# Side-chain changes in a nanobody against holo-[acyl-carrier-protein] synthase

The nanobody covered a largely helical surface of bacterial holo-[acyl-carrier-protein] synthase, where charged and polar side chains surround a patch of leucine, tyrosine and alanines. All structures and binding outcomes described here were computed, and none was measured.

Target sequence: MIYGIGIDLVRISRIDAAIDRHGDRFAQRILSDHELTQYAANRRRAQFVAKHFAAKEALLKALGTGLRMGIQWRHMEVRNNTLGKPYLVCGGRVQELFDEHSITASFLSLSDEDEYAAAFVTLVCGRS

Starting nanobody: QVQLQESGGGLVQAGSSLRLACAATGSTVNILAMGWYRQAPGKQRGMVAIIDDKRYTIYADSVKGRFTISRDNAKNTVYLQMNSLKPEDTATYYCHALAEVRTGSGVQFFNYWGQGTQVTVSS

Co-folded model of the target and the binder:
Amino acid sequence: MIYGIGIDLVRISRIDAAIDRHGDRFAQRILSDHELTQYAANRRRAQFVAKHFAAKEALLKALGTGLRMGIQWRHMEVRNNTLGKPYLVCGGRVQELFDEHSITASFLSLSDEDEYAAAFVTLVCGRS
Amino acid sequence: QVQLQESGGGLVQAGSSLRLACAATGSTVNILAMGWYRQAPGKQRGMVAIIDDKRYTIYADSVKGRFTISRDNAKNTVYLQMNSLKPEDTATYYCHALAEVRTGSGVQFFNYWGQGTQVTVSS
Repeated sequence: MIYGIGIDLVRISRIDAAIDRHGDRFAQRILSDHELTQYAANRRRAQFVAKHFAAKEALLKALGTGLRMGIQWRHMEVRNNTLGKPYLVCGGRVQELFDEHSITASFLSLSDEDEYAAAFVTLVCGRS
Repeated sequence: QVQLQESGGGLVQAGSSLRLACAATGSTVNILAMGWYRQAPGKQRGMVAIIDDKRYTIYADSVKGRFTISRDNAKNTVYLQMNSLKPEDTATYYCHALAEVRTGSGVQFFNYWGQGTQVTVSS
């Protein structure tokens, strides 16, 4: 059963401007340790951050919480499987909310063009 | 499999220097980035410094100007020179490495962590 869905669209130039203004501190705020190491090695850092930010925003929309109820950026991490398919790894307060609402799976799709990154998240729940 | 071996930790007085080293050993194709993270008791683990294979560096604000990360790509070894140490720098320091593996189906990324080395700075 679908618990919720979320979509987010992020203008990459907004992220690029944030990185220009604040340096890597912007990325440090929203990326997990694993993501931050990938960010450092990435040639298109603004695009990388925009995709990961959109993914986390889409997850929060699917939950319906925003960045509230004790949720922090580090509770959400985007990883890639062996075929390069992105997926979410959740912990901390996000995982607690998943358990409370019987959310058993999350699905992520990412897309980007020159101007935008888009993310779509579906949360699936079981009964009882 | 890649193993990370940290060295150089210890107990020092405030104002002293230490140099941490972390060597990546084992079968790996490409180490794209290496870094140092630290965790003090009761605190969450945080980034200290990261360096990629082209020597792009990122530092936490709390260590800028005092710590320097460097890398020997031929040896897959990262170093952290820690100067002007403060009691607030007391933590377990973990080495992290991002490896890239190219396969017939694409590129995969693997994350490796060391066991940690203790740095204790007394006042």

Each chain was numbered sequentially, without an antibody scheme. In the starting model, the binder's framework met target R25, Q28, D33, L36, T37 and R74. CDR2 lay against target D24 and the stretch from L36 to R45, while CDR3 reached target H34, T37, Q38 and T82. Every change was made in the binder, and each mutant was compared with the current lead, initially the starting nanobody.

## L32F + D52P + Y59M + F109D

Binder D52 (CDR2) rested on target A41, while L32 (CDR1), Y59 (CDR2) and F109 (CDR3) only grazed target A41, Q28 and Q38, respectively. The changes were expected to hurt binding severely. No reliable binding pose emerged, so contacts could not explain the loss, although proline may have distorted CDR2.

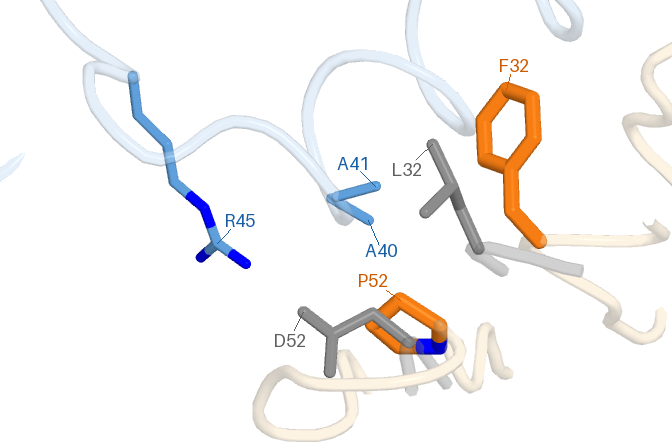
D52P and L32F near target A40, A41 and R45, with old side chains gray, new ones orange and target residues blue. Dashes in these pictures mark polar contacts in a single prediction; a bond that most other predictions lack is treated as absent in the text.

## T28I + K54R + T57R + N111Y

Binder N111 (CDR3) lay against target H34. In CDR2, K54 sat near the like-charged target R43 and T57 brushed target D24; T28 (CDR1) had no stable partner. This combination was expected to help, and it became the current lead.

Y111 kept the packing and added hydrogen bonds to the backbone of target H34 and to Q38, plausibly through tyrosine's longer reach. R54 packed against target R43, as arginines can despite their shared charge. I28 and R57 made no lasting contact, and binder L98 slipped off target T37. No change could be credited alone.

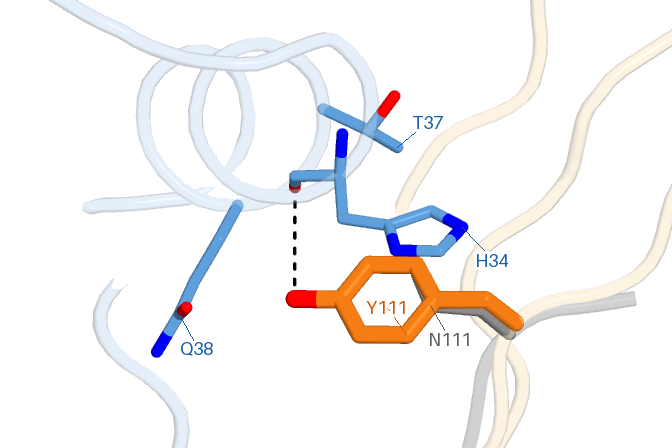
N111Y beside target H34, T37 and Q38.

## R54Q + I58K

In CDR2, R54 leaned on target R43, and I58 fitted against target D24, Y39 and A40. The pair was expected to hurt badly, and the complex could not be modelled with confidence. Pressing a charged lysine onto nonpolar Y39 and A40 was a plausible cost, even with D24 nearby.

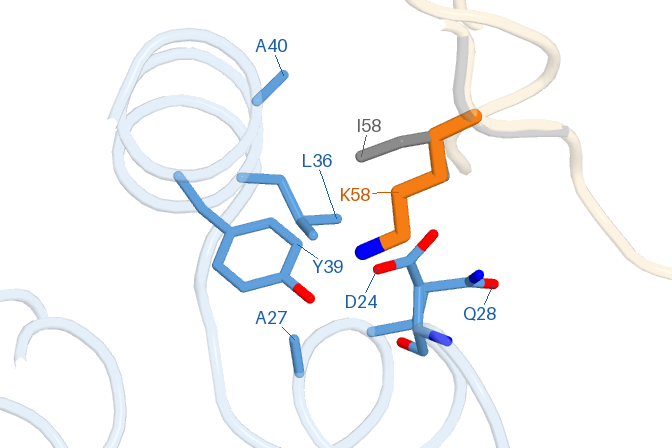
I58K, overlaid on the current lead's pose, near target D24, L36, Y39 and A40.

## Y56P + I58F + L98W + Y111H

Binder Y56 (CDR2) hydrogen-bonded to target D24 and lay along target R45, with I58 on the neighboring patch. In CDR3, L98 touched target Q38, and Y111 engaged target H34 and Q38. The mutant was expected to hurt binding.

F58 and W98 kept their predecessors' partners, but P56 lost its hold and H111 retained only the packing on H34. Binder M47, I50 and D52 also shed contacts, and R57 approached the like-charged target R45. The missing hydrogen bonds probably contributed.

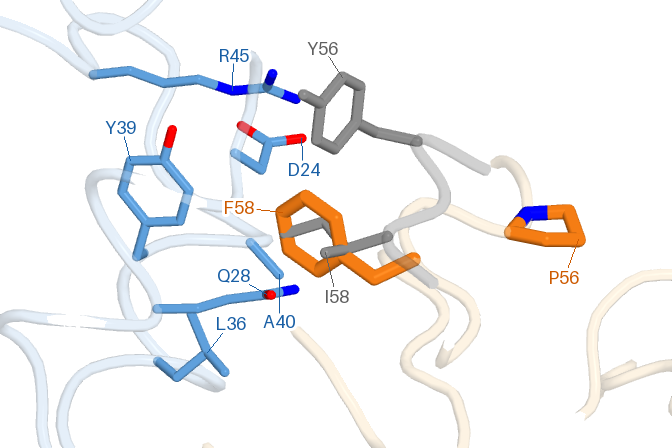
I58F and Y56P near target D24, Y39, A40 and R45.

## D52N + R54K

Binder D52 and R54 packed against target A41 and R43, respectively. Changing both was expected to make little difference, and the current lead stayed. N52 hydrogen-bonded to the backbone of target A40, while K54 lost steady contact, so a gain and a loss may have cancelled.

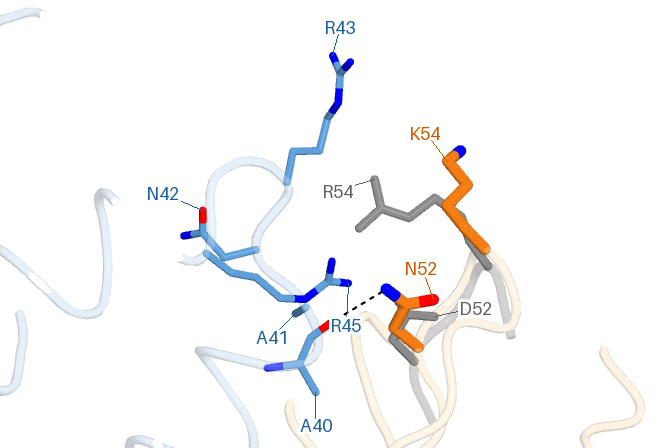
D52N and R54K near target A40, A41 and R43.

## L32Y + I50V + I58Y + L98S

The CDR2 isoleucines covered the nonpolar patch, I50 on target L36 and A40 and I58 on target D24, Y39 and A40. Binder L32 skimmed target A41, and L98 met target Q38. These changes were expected to hurt greatly, and no dependable pose was found. Shrinking one isoleucine while enlarging the other may have spoiled the fit.

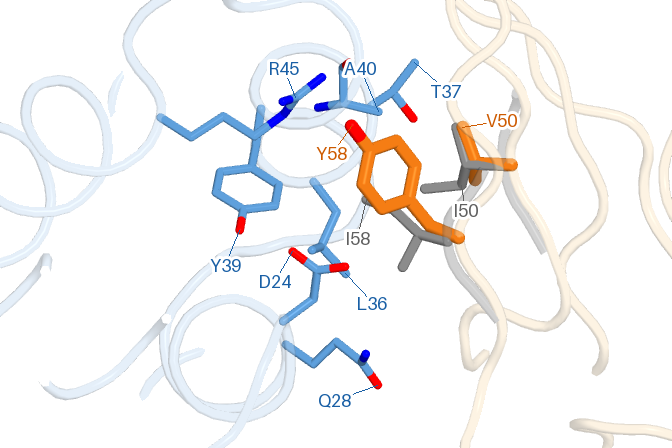
I58Y and I50V, superimposed on the current lead's pose, near target D24, L36, Y39 and A40.

## L32Y + R54K + H96Y + Y111R

Binder H96 (CDR3) packed against and hydrogen-bonded to target T37, while Y111 held target H34 and Q38. L32 lay just by target A41, and R54 against target R43. The set was expected to hurt heavily. Without a credible pose the cause stayed open, though tyrosine may have been too large for the histidine's place.

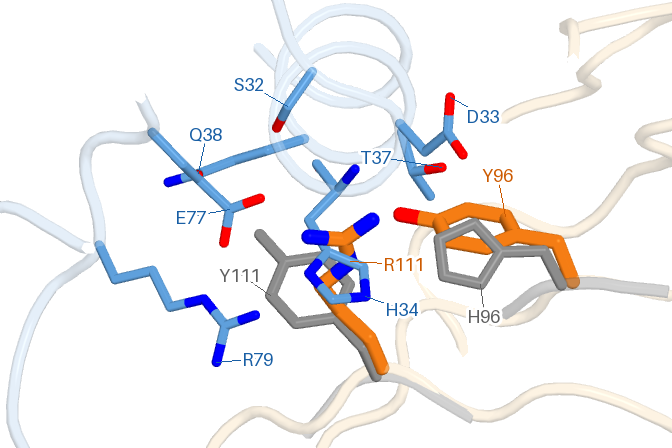
Y111R and H96Y, placed on the current lead's pose, near target D33, H34, T37 and Q38.

## R54I + Y56V + L98Y + Y111M

Binder R54 contacted target R43, Y56 bridged target D24 and R45, L98 touched target Q38, and Y111 bonded to target H34 and Q38. Replacing them was expected to hurt by a wide margin.

Y98 reached target Q38 and A41, and M111 spread over target H34, T37 and Q38 without hydrogen bonds. I54 scarcely met R43, and V56 kept target R45 but lost D24. Binder D52 and W113 lost contacts too. The added packing apparently could not offset a loosened CDR2.

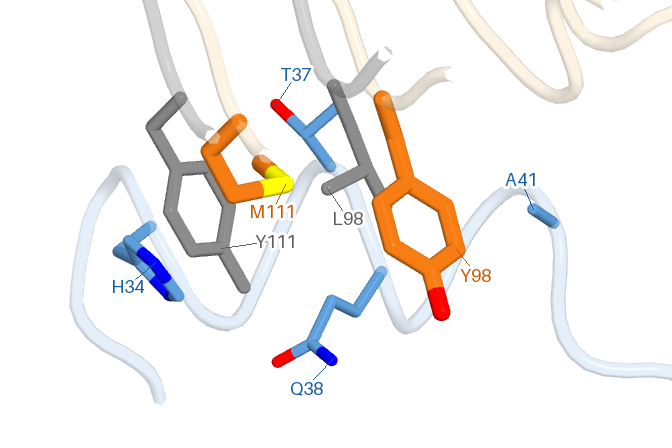
Y111M and L98Y beside target H34, T37, Q38 and A41.

## I50T + Y111W

Binder I50 sat on target L36 and A40, and Y111 on target H34 and Q38. This pair was expected to hurt sharply, and the nanobody could not be placed reliably. Threonine may have been too small and polar for the patch, or tryptophan too bulky beside H34.

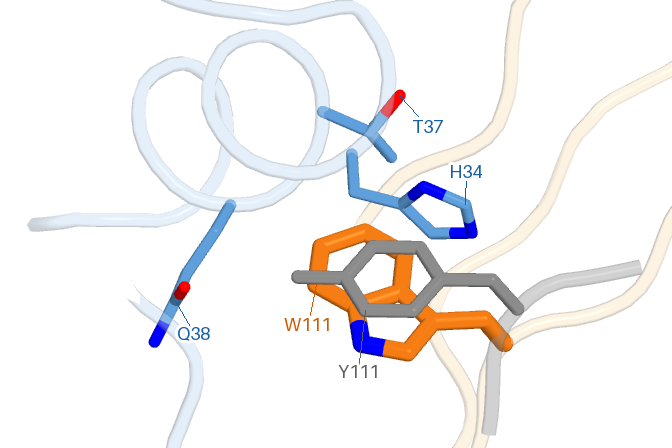
Y111W near target H34, T37 and Q38.

## L32W + A33Y + Y59G + H96F

In CDR1, L32 brushed target A41 and A33 brushed target T37 and A41. Binder Y59 grazed target Q28, and H96 hydrogen-bonded to target T37. The mutant was expected to hurt severely and yielded no trustworthy pose. Large rings may have crowded the target helix, and phenylalanine could not supply histidine's hydrogen bond.

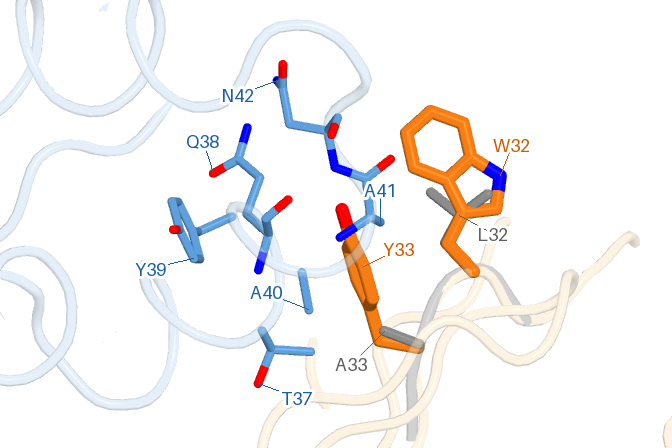
L32W and A33Y, overlaid on the current lead's pose, near target T37, Q38, A40 and A41.

## D52N + F109R

Binder D52 rested on target A41, while F109 had no consistent partner. The pair was expected to help and was carried forward as the current lead.

N52 again bonded to the backbone of target A40, which suits an amide able to donate a hydrogen bond where aspartate cannot. Binder A33 settled on target A41, and R109 showed no steady contact. The new bond may have paid off because R54 was retained this time, but a contribution from F109R could not be excluded.

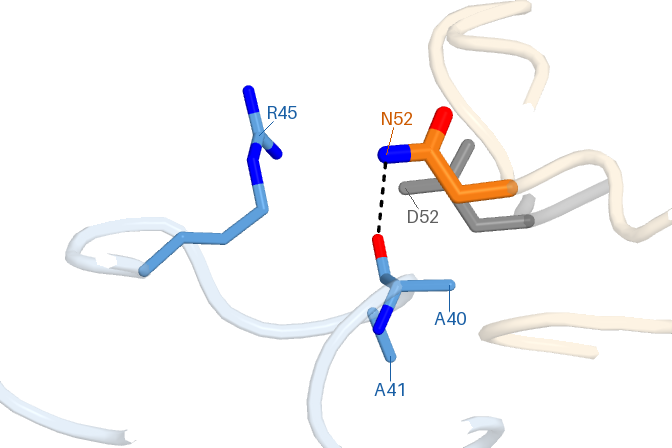
D52N near target A40, A41 and R45.

## L32A + F110Y

Binder L32 made only glancing contact with target A41, and F110 (CDR3) had no stable partner. Together the changes were expected to help, and this mutant became the current lead.

A32 still only grazed A41, and Y110 found no partner. Binder L98 regained target T37, while A33 eased off A41. The contacts did not explain the gain, although a preference for small residues at 32 would fit the poor results of every mutant with an aromatic there.

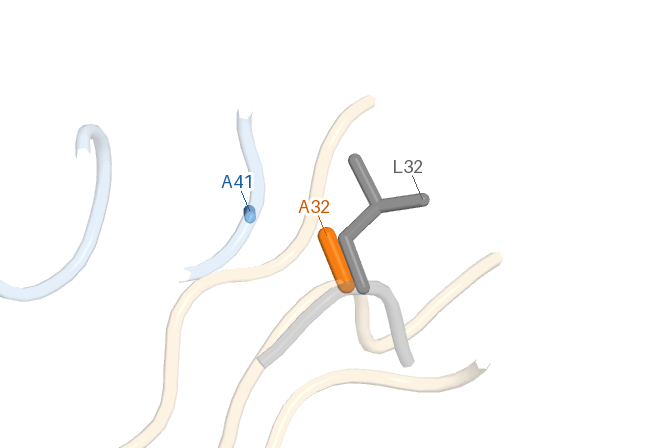
L32A beside target A41.

## R109A + Y111M

In the current lead, R109 now packed on target Q38, while Y111 lay on target H34 and hydrogen-bonded to Q38. The pair was expected neither to help nor to hurt appreciably, and it was not kept.

A109 lost contact, and M111 covered target H34, T37 and Q38. Binder A33 regained target A41, but L98 left T37 and the Y59 backbone lost a hydrogen bond to target Q28. Methionine's broad packing may have compensated, suggesting that the earlier Y111M mutant suffered mainly from its other changes.

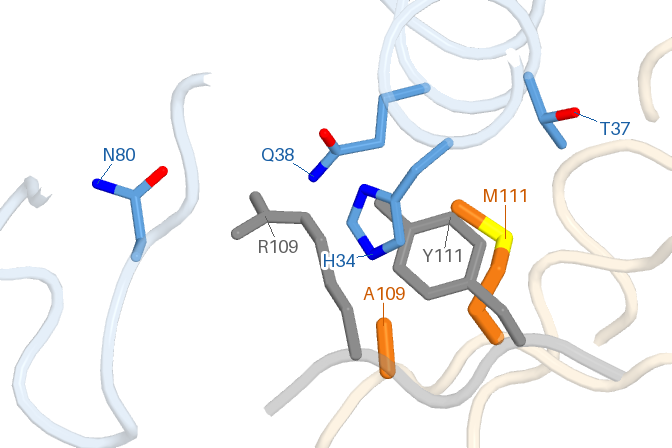
Y111M and R109A near target H34, T37, Q38 and N80.

## L98S + G106L

In CDR3, L98 spanned target T37 and Q38, and G106 just reached target T82. These changes were expected to hurt greatly.

S98 kept T37 but lost Q38, and L106 only skimmed target T82 and L83. Binder A33 gained target A41, while Y59 lost its bond to target Q28. Serine was probably too short, though losing glycine's flexibility may also have mattered.

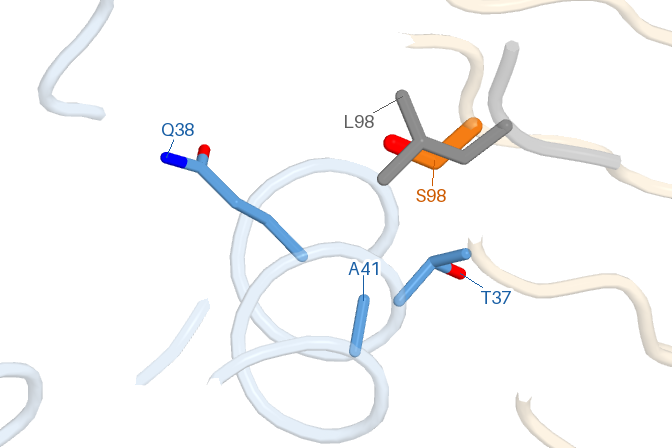
L98S near target T37, Q38 and A41.

## Y56W + V107Q

Binder Y56 hydrogen-bonded to target D24 and packed against target D24 and R45, while V107 (CDR3) brushed target T82. The mutant was expected to hurt.

W56 lost D24 and only grazed target R45, and Q107 had no steady partner. Binder A33, Y111 and W113 gained contacts, while Y59 and L98 lost some. Like proline and valine before it, tryptophan lacked the hydroxyl that probably anchored this position to D24.

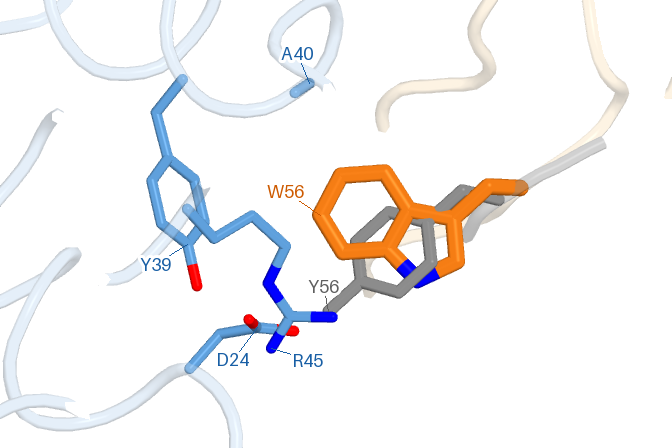
Y56W near target D24, Y39, A40 and R45.

## T28I + L32A + D52N + K54R + T57R + F109R + F110Y + N111Y

The best design overall carried these changes. It had a confidently modelled interface and was predicted to bind far better than the starting nanobody.

Final nanobody: QVQLQESGGGLVQAGSSLRLACAATGSIVNIAAMGWYRQAPGKQRGMVAIINDRRYRIYADSVKGRFTISRDNAKNTVYLQMNSLKPEDTATYYCHALAEVRTGSGVQRYYYWGQGTQVTVSS

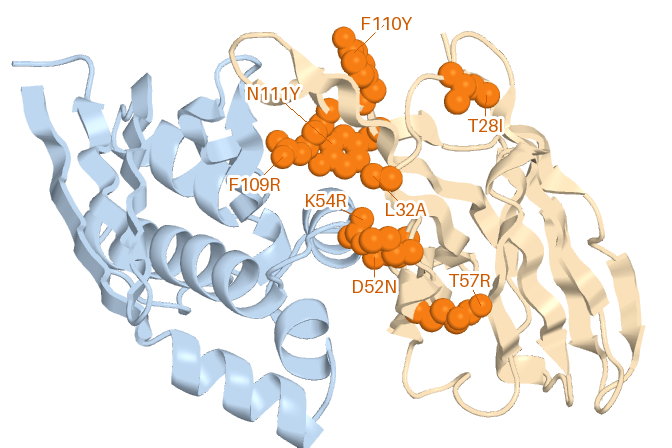
The final complex, with the target pale blue, the binder pale orange and side chains that differ from the start as orange spheres.

The predictions favored a framework that formed salt bridges from binder R45 to target D33 and from D61 to target R25. Binder Y37 hydrogen-bonded to target D33 and T37, Q44 bonded to target R74, and M47 packed on target Q28 and L36. None of these positions was varied.

In CDR2, the predictions favored isoleucines at 50 and 58 over target L36, Y39 and A40, and tyrosine at 56 for target D24 and R45. Asparagine at 52 suited the backbone of target A40, and arginine at 54 packed on target R43 while bonding to the A41 backbone. In CDR3, they favored histidine at 96 and leucine at 98 against target T37 and Q38. Position 111 suited a long side chain over target H34, preferably tyrosine, with methionine apparently tolerated.

Because changes always came in groups, the cautions remained inferences. The predictions argued against aromatics at binder 32, 33 and 96, smaller or polar residues at 50, charge or rings at 58, serine or bulky rings at 98, and removal of the hydroxyl at 56.